The target was a matrixin family metalloprotease from Streptomyces hydrogenans.

Target sequence: MYVVQERADGTVHTSIYEPAAGVTPDELRASLRRQGIRGVQDAEPTAAAGIGTLGCSPVVGTASALCGAKWSYGAYNDPQVYFLDHTSDSWPVSDAQVDWYQSPGIDAYYRWYTAGCPSGRHCVHTYSGSYGTDWYGQTSYTTSGGYFVDGSVVVRLNDQVTPNTYAARRSVACHEMGHALGLDHNGSTNSCMSVPEFPQHPSSQDYSVLNLLYPKAGT

Starting minibinder: MKELEEIKSYLEKLEKKEISGEEFLKFLKEDAKKNGNKKLYKYLKELEKAKKYKKYYIKSFKDPEKSPYVIGNLLNELIILSEEIREEEKKQ

Backbone model:
């Protein structure tokens, strides 16, 4: 479920919410609108029915990239991204990072938050807390010209509704961190980028999307 | 840099399982202190206080599924150190 806000400076702020069990997308939209949140989308942005369509390429099987949101390369041949872990001990962010470290095309690293963001690298602030009863997790970010704006990419993992089990919390962490690398939802139930039944790991299709989204910097 | 060569030697010993992950992290902390790398030293000290220090940098070294990726994460910290040294030299 997407919230999209265009700012006066031409940047775009997006929030992606995963509705909790028993909360429909329409119920979540209504709740967010009652809170005065603007930009609540009536439908999820998706590739058009055709493969490799506007703003959601690349597509591999049921996996796809976010529309208009990816990391810049900086001075490196792959984007360099750190997950800064602010979460409580119940959230296995470091285990999910091990999965995303295996991604082709993008380098996903782990730091405990007190070390801060390394100079010249990208960072994702990964929080846990009590965020109400409507959603399991959220990834929010600002983009400029189709690129994530440094300092703006935030993951929020919701203690209040996510079952306090390793499988559920690894699945939600894996899912939200995948959005922060540029992935959209996956239709396959063996991917943590899908919504039901708490799959704990990326699928091979998710890794293939990242490989195509972030080709090795060429000559 | 001579300090990076010594760290590389210890990393090779870690990869060959001639030293433990705990021994490697102790060496790295002492080396950062000796060479005045205050950012890396502070990072390693703060990690020792956190429960996740034991999970990521001690327990995960023992897990063959995770160990290569934890080593890769440490290698990237050394690259950051090298870049910071070179940037400091350019400001002189």
């Amino acid at each position: 479920m997407y919230v999209v806000q265009e700012r006066a400076d031409g940047t775009v702020h997006t929030s992606i919410y995963e509705p909790a069990a028993g909360v429909t997308p329409d119920e979540l939209r209504a709740s967010l609108r009652r809170q005065g949140i603007r930009g609540v989308q009536d439908a999820e942005p998706t590739a058009a029915a055709g493969i490799g369509t506007l703003g959601c390429s690349p597509v591999v099987g049921t996996a796809s990239a976010l529309c208009g949101a990816k990391w810049s390369y900086g001075a490196y041949n792959d984007p360099q991204v750190y997950f800064l872990d602010h979460t409580s001990d119940s959230w296995p962010v470091s285990d999910a990072q091990v999965d995303w470290y295996q991604s082709p095309g993008i380098d996903a690293y782990y730091r405990w938050y007190t070390a801060g963001c390394p100079s010249g690298r990208h960072c994702v602030h990964t929080y846990s807390g009590s965020y109400g009863t409507d959603w399991y997790g959220q990834t929010s970010y600002t983009t400029s010209g189709g690129y994530f704006v440094d300092g703006s990419v935030v993951v929020r993992l919701n203690d209040q509704v996510t079952p306090n089990t390793y499988a559920a919390r690894r699945s939600v962490a894996c899912h939200e961190m995948g959005h922060a690398l540029g992935l959209d939802h996956n239709g396959s139930t063996n991917s943590c980028m899908s919504v039901p039944e708490f799959p704990q790991h990326p699928s091979s299709q998710d890794y293939s999307v990242l490989n195509l989204l972030y080709p090795k910097a060429g000559t | 840099m001579k300090e990076l060569e010594e760290i590389k030697s210890y990393l090779e010993k870690l990869e060959k399982k001639e030293i433990s992950g705990e021994e490697f992290l102790k060496f790295l902390k002492e080396d950062a202190k000796k060479n005045g790398n205050k950012k890396l030293y502070k990072y390693l000290k703060e990690l020792e206080k956190a429960k996740k220090y034991k999970k990521y940098y001690i327990k995960s070294f023992k897990d063959p599924e995770k160990s290569p990726y934890v080593i890769g994460n440490l290698l990237n910290e050394l690259i950051i150190l090298s870049e910071e040294i070179r940037e400091e030299e350019k400001k002189q």

Every structure and outcome here came from a computer's picture of the interface, with nothing measured at the bench.

The first mutant changed the binder's A to V at position 50 and Y to S at position 69. It ranked higher and became the incumbent, the design to build on. Valine, in a loop, still rested against target W112. In helix 5, serine kept tyrosine's contacts with target V98 and Y101 but hydrogen-bonded to Q97 instead of Q102. Either mutation could have supplied the gain.

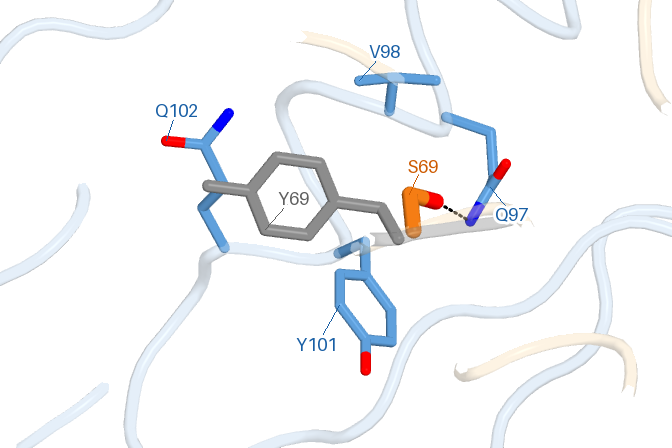
Y to S at position 69, with the old side chain gray, the new one orange, and target Q97, V98, Y101 and Q102 blue. Throughout, dashed lines are the polar contacts of just the one model drawn; only those that persist from model to model count as bonds in the text.

N to Q at position 76 was predicted to be beneficial and was carried forward. The longer amide on helix 5 lay against target Y82 and Y109, moving its hydrogen bond from the former to the latter. Its extra reach may have outweighed binder E77 losing a hydrogen bond to target Y82.

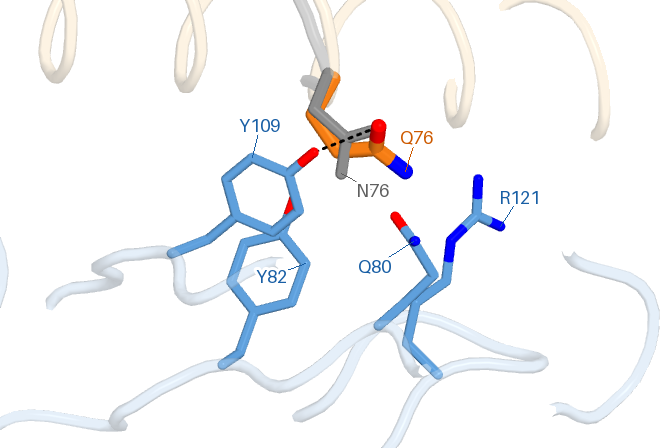
N to Q at position 76, beside target Y82 and Y109.

V to L at position 50 with Y to E at position 57 ranked far lower. Valine had touched target W112 and tyrosine had grazed target Y110, but the mutant could not be placed reliably, leaving the cause unclear.

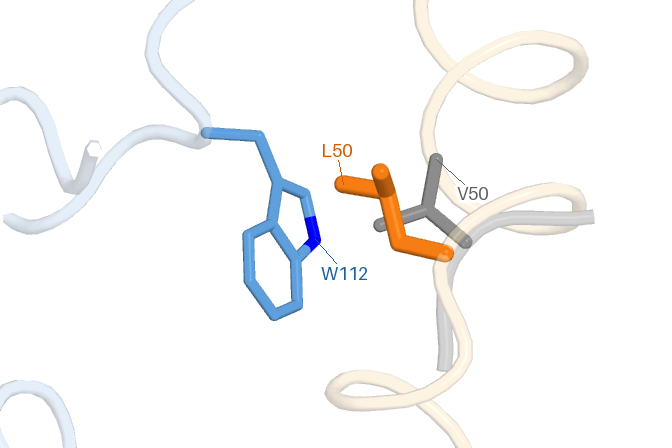
V to L at position 50, with target W112.

K to E at position 8 with L to F at position 81 gave a better predicted binder, the new incumbent. Position 8, in helix 1, stayed out of the interface, while phenylalanine on helix 5 newly brushed target R111 and A115. Binder Y43 gained packing and a backbone hydrogen bond with target W112, and binder E46 bonded to target T114. These indirect gains perhaps outweighed binder Y56 leaving target Q97 and Y110, and binder Q76 losing its packing against target Y82.

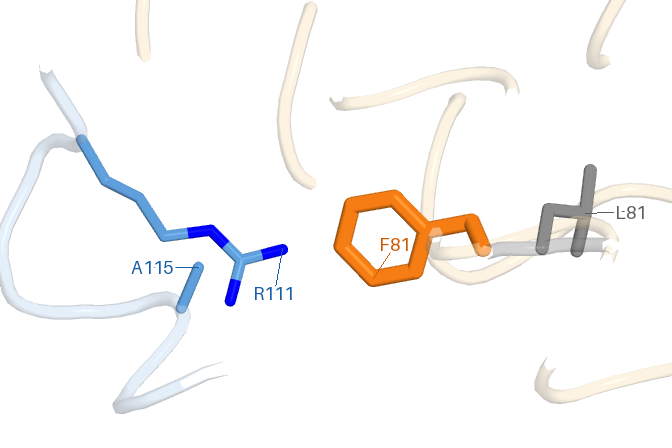
L to F at position 81, near target R111 and A115.

K to P at position 54 with I to V at position 71 was strongly disfavored by the calculation. Neither original residue, in helices 4 and 5 respectively, had steadily touched the target, yet no dependable arrangement of the complex emerged.

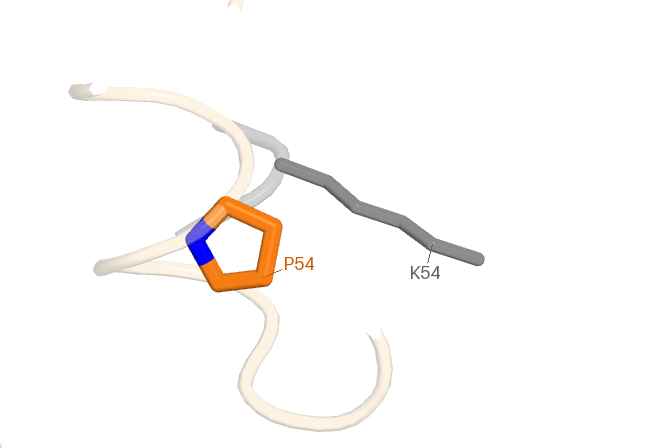
K to P at position 54, with the mutant laid onto the earlier pose.

Alone, K to P at position 54 also ranked far lower. The position remained out of contact, but binder Y43 lost target W112, and binder K52 stopped packing against target S88. Proline lacks the backbone hydrogen that helices use, so it probably distorted helix 4.

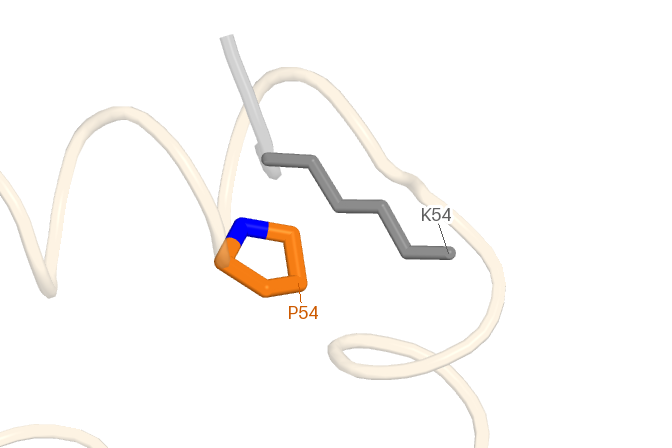
K to P at position 54, with the old binder laid onto the new pose.

With E to K at position 46, predicted binding was weaker. Lysine on helix 3 still touched target T114, but without glutamate's hydrogen bond, and binder Y43 again lost target W112. Binder Y56 regained target Q97 and Y110, apparently too little compensation. A hydrogen-bond acceptor may suit that threonine better.

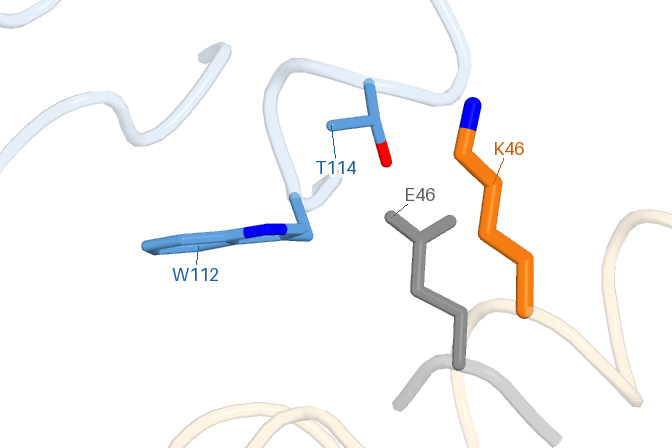
E to K at position 46, with target W112 and T114.

By itself, I to V at position 71 was predicted to be neutral, and the incumbent stayed. Neither side chain engaged the target, and the result pointed to proline as the problem in the earlier pair.

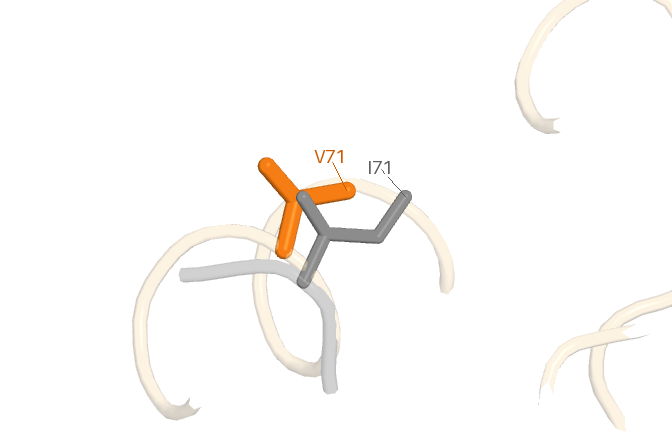
I to V at position 71, with no target residue near enough to draw.

K to A at position 55 with Y to R at position 56 made a poorer predicted binder. In helix 4, position 55 had no lasting contact either way. Tyrosine had leaned on target D95, whereas arginine formed a salt bridge with it and touched target P92. Those seemingly useful contacts did not explain the decline.

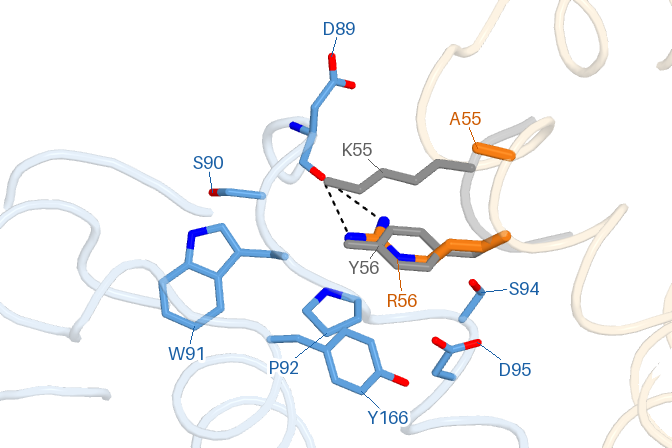
K to A at position 55 and Y to R at position 56, near target P92 and D95.

S to P at position 60 with S to F at position 69 was predicted to be highly deleterious. Position 60 lost a faint contact with target D95. Phenylalanine lay against target V98, Y101 and Q102 but could not keep serine's hydrogen bond to Q97, and binder E46 lost its bond to target T114. Lost bonds, proline straining helix 4, or both could have been responsible.

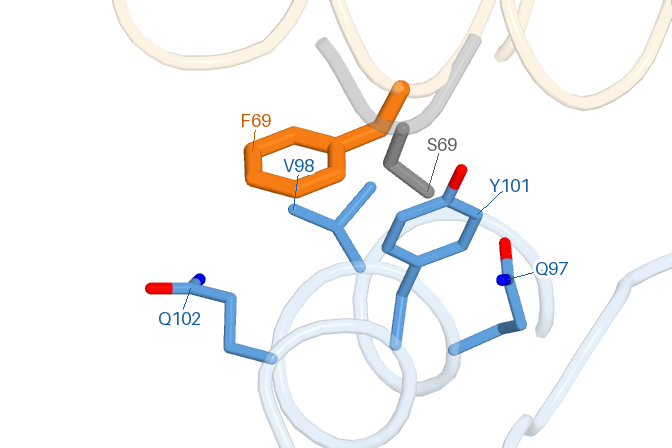
S to F at position 69, among target Q97, V98, Y101 and Q102.

S to H at position 69 with Q to N at position 76 ranked much lower. Asparagine matched the incumbent's glutamine, which by now bonded to target Y82 and rested on Y109. Histidine kept target V98 and Y101, but both it and binder N73 lacked the earlier bonds to target Q97, which went to binder Y56 instead. Bulk at position 69 may have disturbed this polar network, though it was not tested alone.

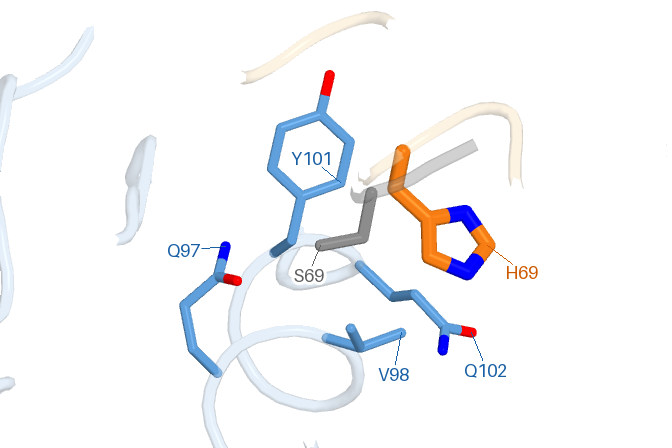
S to H at position 69, among target Q97, V98, Y101 and Q102.

After S to N at position 60 and E to Q at position 83, predicted binding was far weaker. Position 60 still only skimmed target D95, while the salt bridge from helix 5 to target R121 became a hydrogen bond. The binder shifted, and its Y43 left target W112. Removing the charge was a plausible cause.

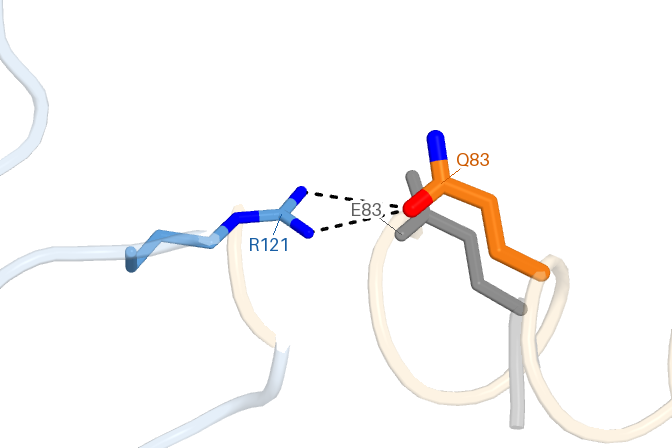
E to Q at position 83, with target R121.

The calculation strongly disfavored V to S at position 50 with E to L at position 77, and found no trustworthy placement. Valine had offered target W112 a nonpolar surface, and glutamate had paired with target R111. Small, polar serine and uncharged leucine presumably suited those partners poorly.

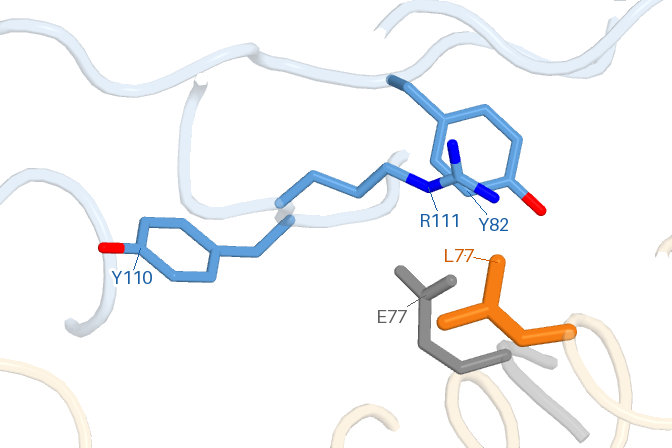
E to L at position 77, near target Y82, Y110 and R111.

N to L at position 73 with E to D at position 77 produced a far poorer predicted binder, again without a reliable pose. From helix 5, asparagine had hydrogen-bonded to target Q97 and the backbone of Y110, which leucine's side chain cannot do. Aspartate kept the charge but might have fallen short of target R111.

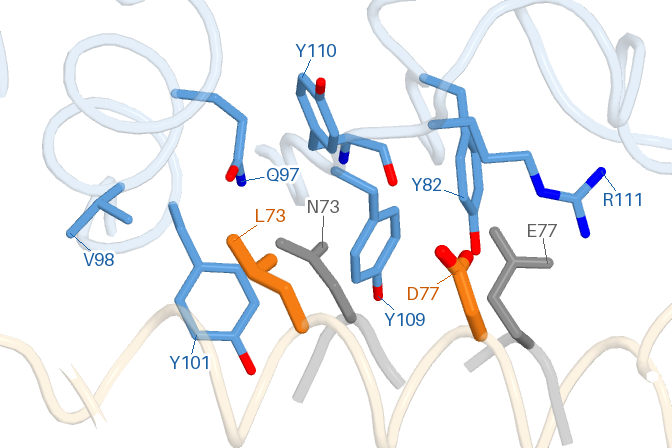
N to L at position 73 and E to D at position 77, with target Q97, Y110 and R111.

K to V at position 52 with Y to S at position 57 ranked far lower. From helix 4, lysine had formed a salt bridge with target D85 and hydrogen bonds to T87 and the backbones of S88 and W91. Valine touched only target R111 in a shifted complex, and binder Y43 lost target W112 and A115. Position 57 had no steady contact, making the lysine the likelier loss.

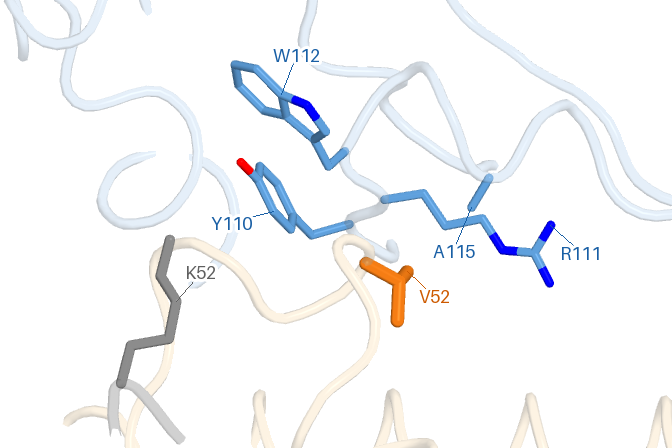
K to V at position 52, with the old binder laid onto the new pose near target R111 and W112.

V to I at position 50 left the ranking about level and was not kept. Both branched side chains sat against target W112, suggesting that slightly more bulk was tolerated but added little.

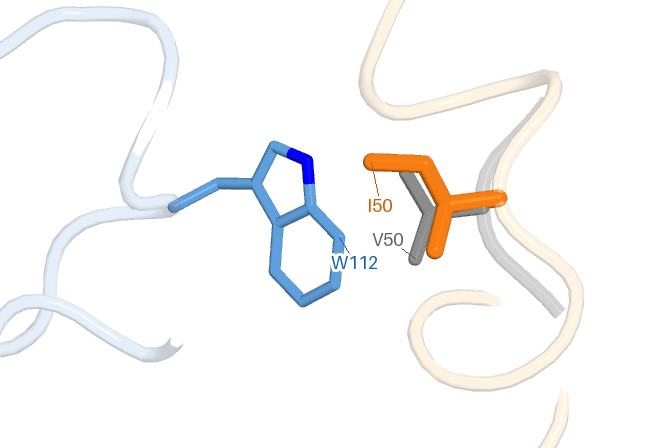
V to I at position 50, with target W112.

Y to K at position 56 was predicted to be deleterious. Tyrosine's packing against target D95 vanished, and lysine found no stable partner. Together with the arginine mutant, this suggested that the ring served better than a positive charge, even beside an aspartate.

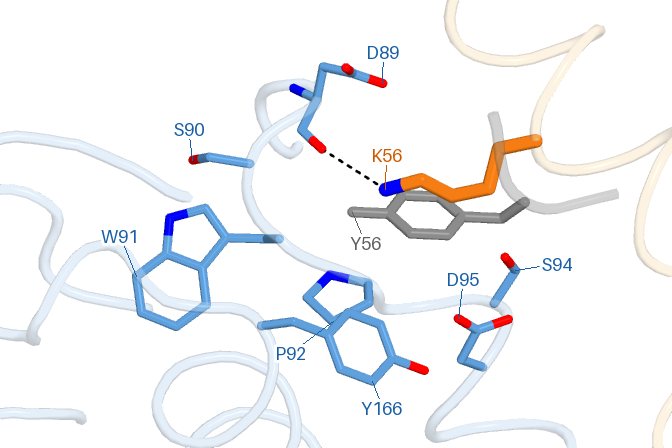
Y to K at position 56, near target P92, S94 and D95.

Y to L at position 43 with K to E at position 51 made predicted binding much weaker. Leucine on helix 3 kept target A115 but lost tyrosine's packing and backbone hydrogen bond with target W112, and binder N73 lost its bond to target Q97. Lysine had grazed target D89, which glutamate did not touch and might have repelled. Either mutation could have contributed.

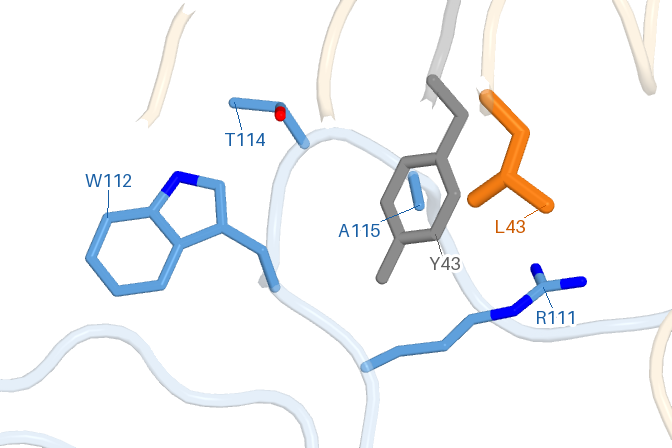
Y to L at position 43, with target W112 and A115.

The best design overall was the fourth mutant, a far better predicted binder than the start. It carried K to E at position 8, A to V at position 50, Y to S at position 69, N to Q at position 76 and L to F at position 81.

Final sequence: MKELEEIESYLEKLEKKEISGEEFLKFLKEDAKKNGNKKLYKYLKELEKVKKYKKYYIKSFKDPEKSPSVIGNLLQELIIFSEEIREEEKKQ

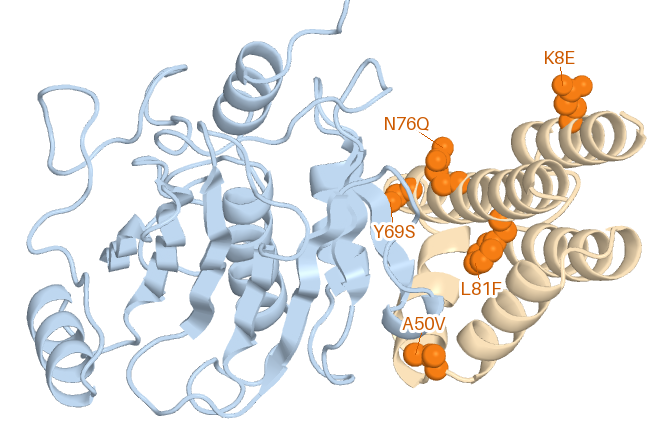
The final complex, with the target pale blue, the binder pale orange and side chains that differ from the start as orange spheres.

The predictions favored a binder that surrounded target W112 with tyrosine at position 43, leucine at 47 and valine or isoleucine at 50, with glutamate at 46 bonding to target T114. They favored small, polar serine at 69 and asparagine at 73 for target Q97, and glutamine at 76 for target Y82 and Y109. Tyrosine was preferred at 56, and possibly phenylalanine at 81. Charge appeared useful in specific pairs: binder K52, E77 and E83 with target D85, R111 and R121, respectively.

The calculations argued against proline in helix 4, lysine at 46, positive charge at 56, bulky rings at 69 and giving up those salt bridges. The evidence was clearest at positions 46, 50, 54, 56 and 76, where mutations were made singly, while the other preferences were inferred from paired mutations or modelled contacts alone.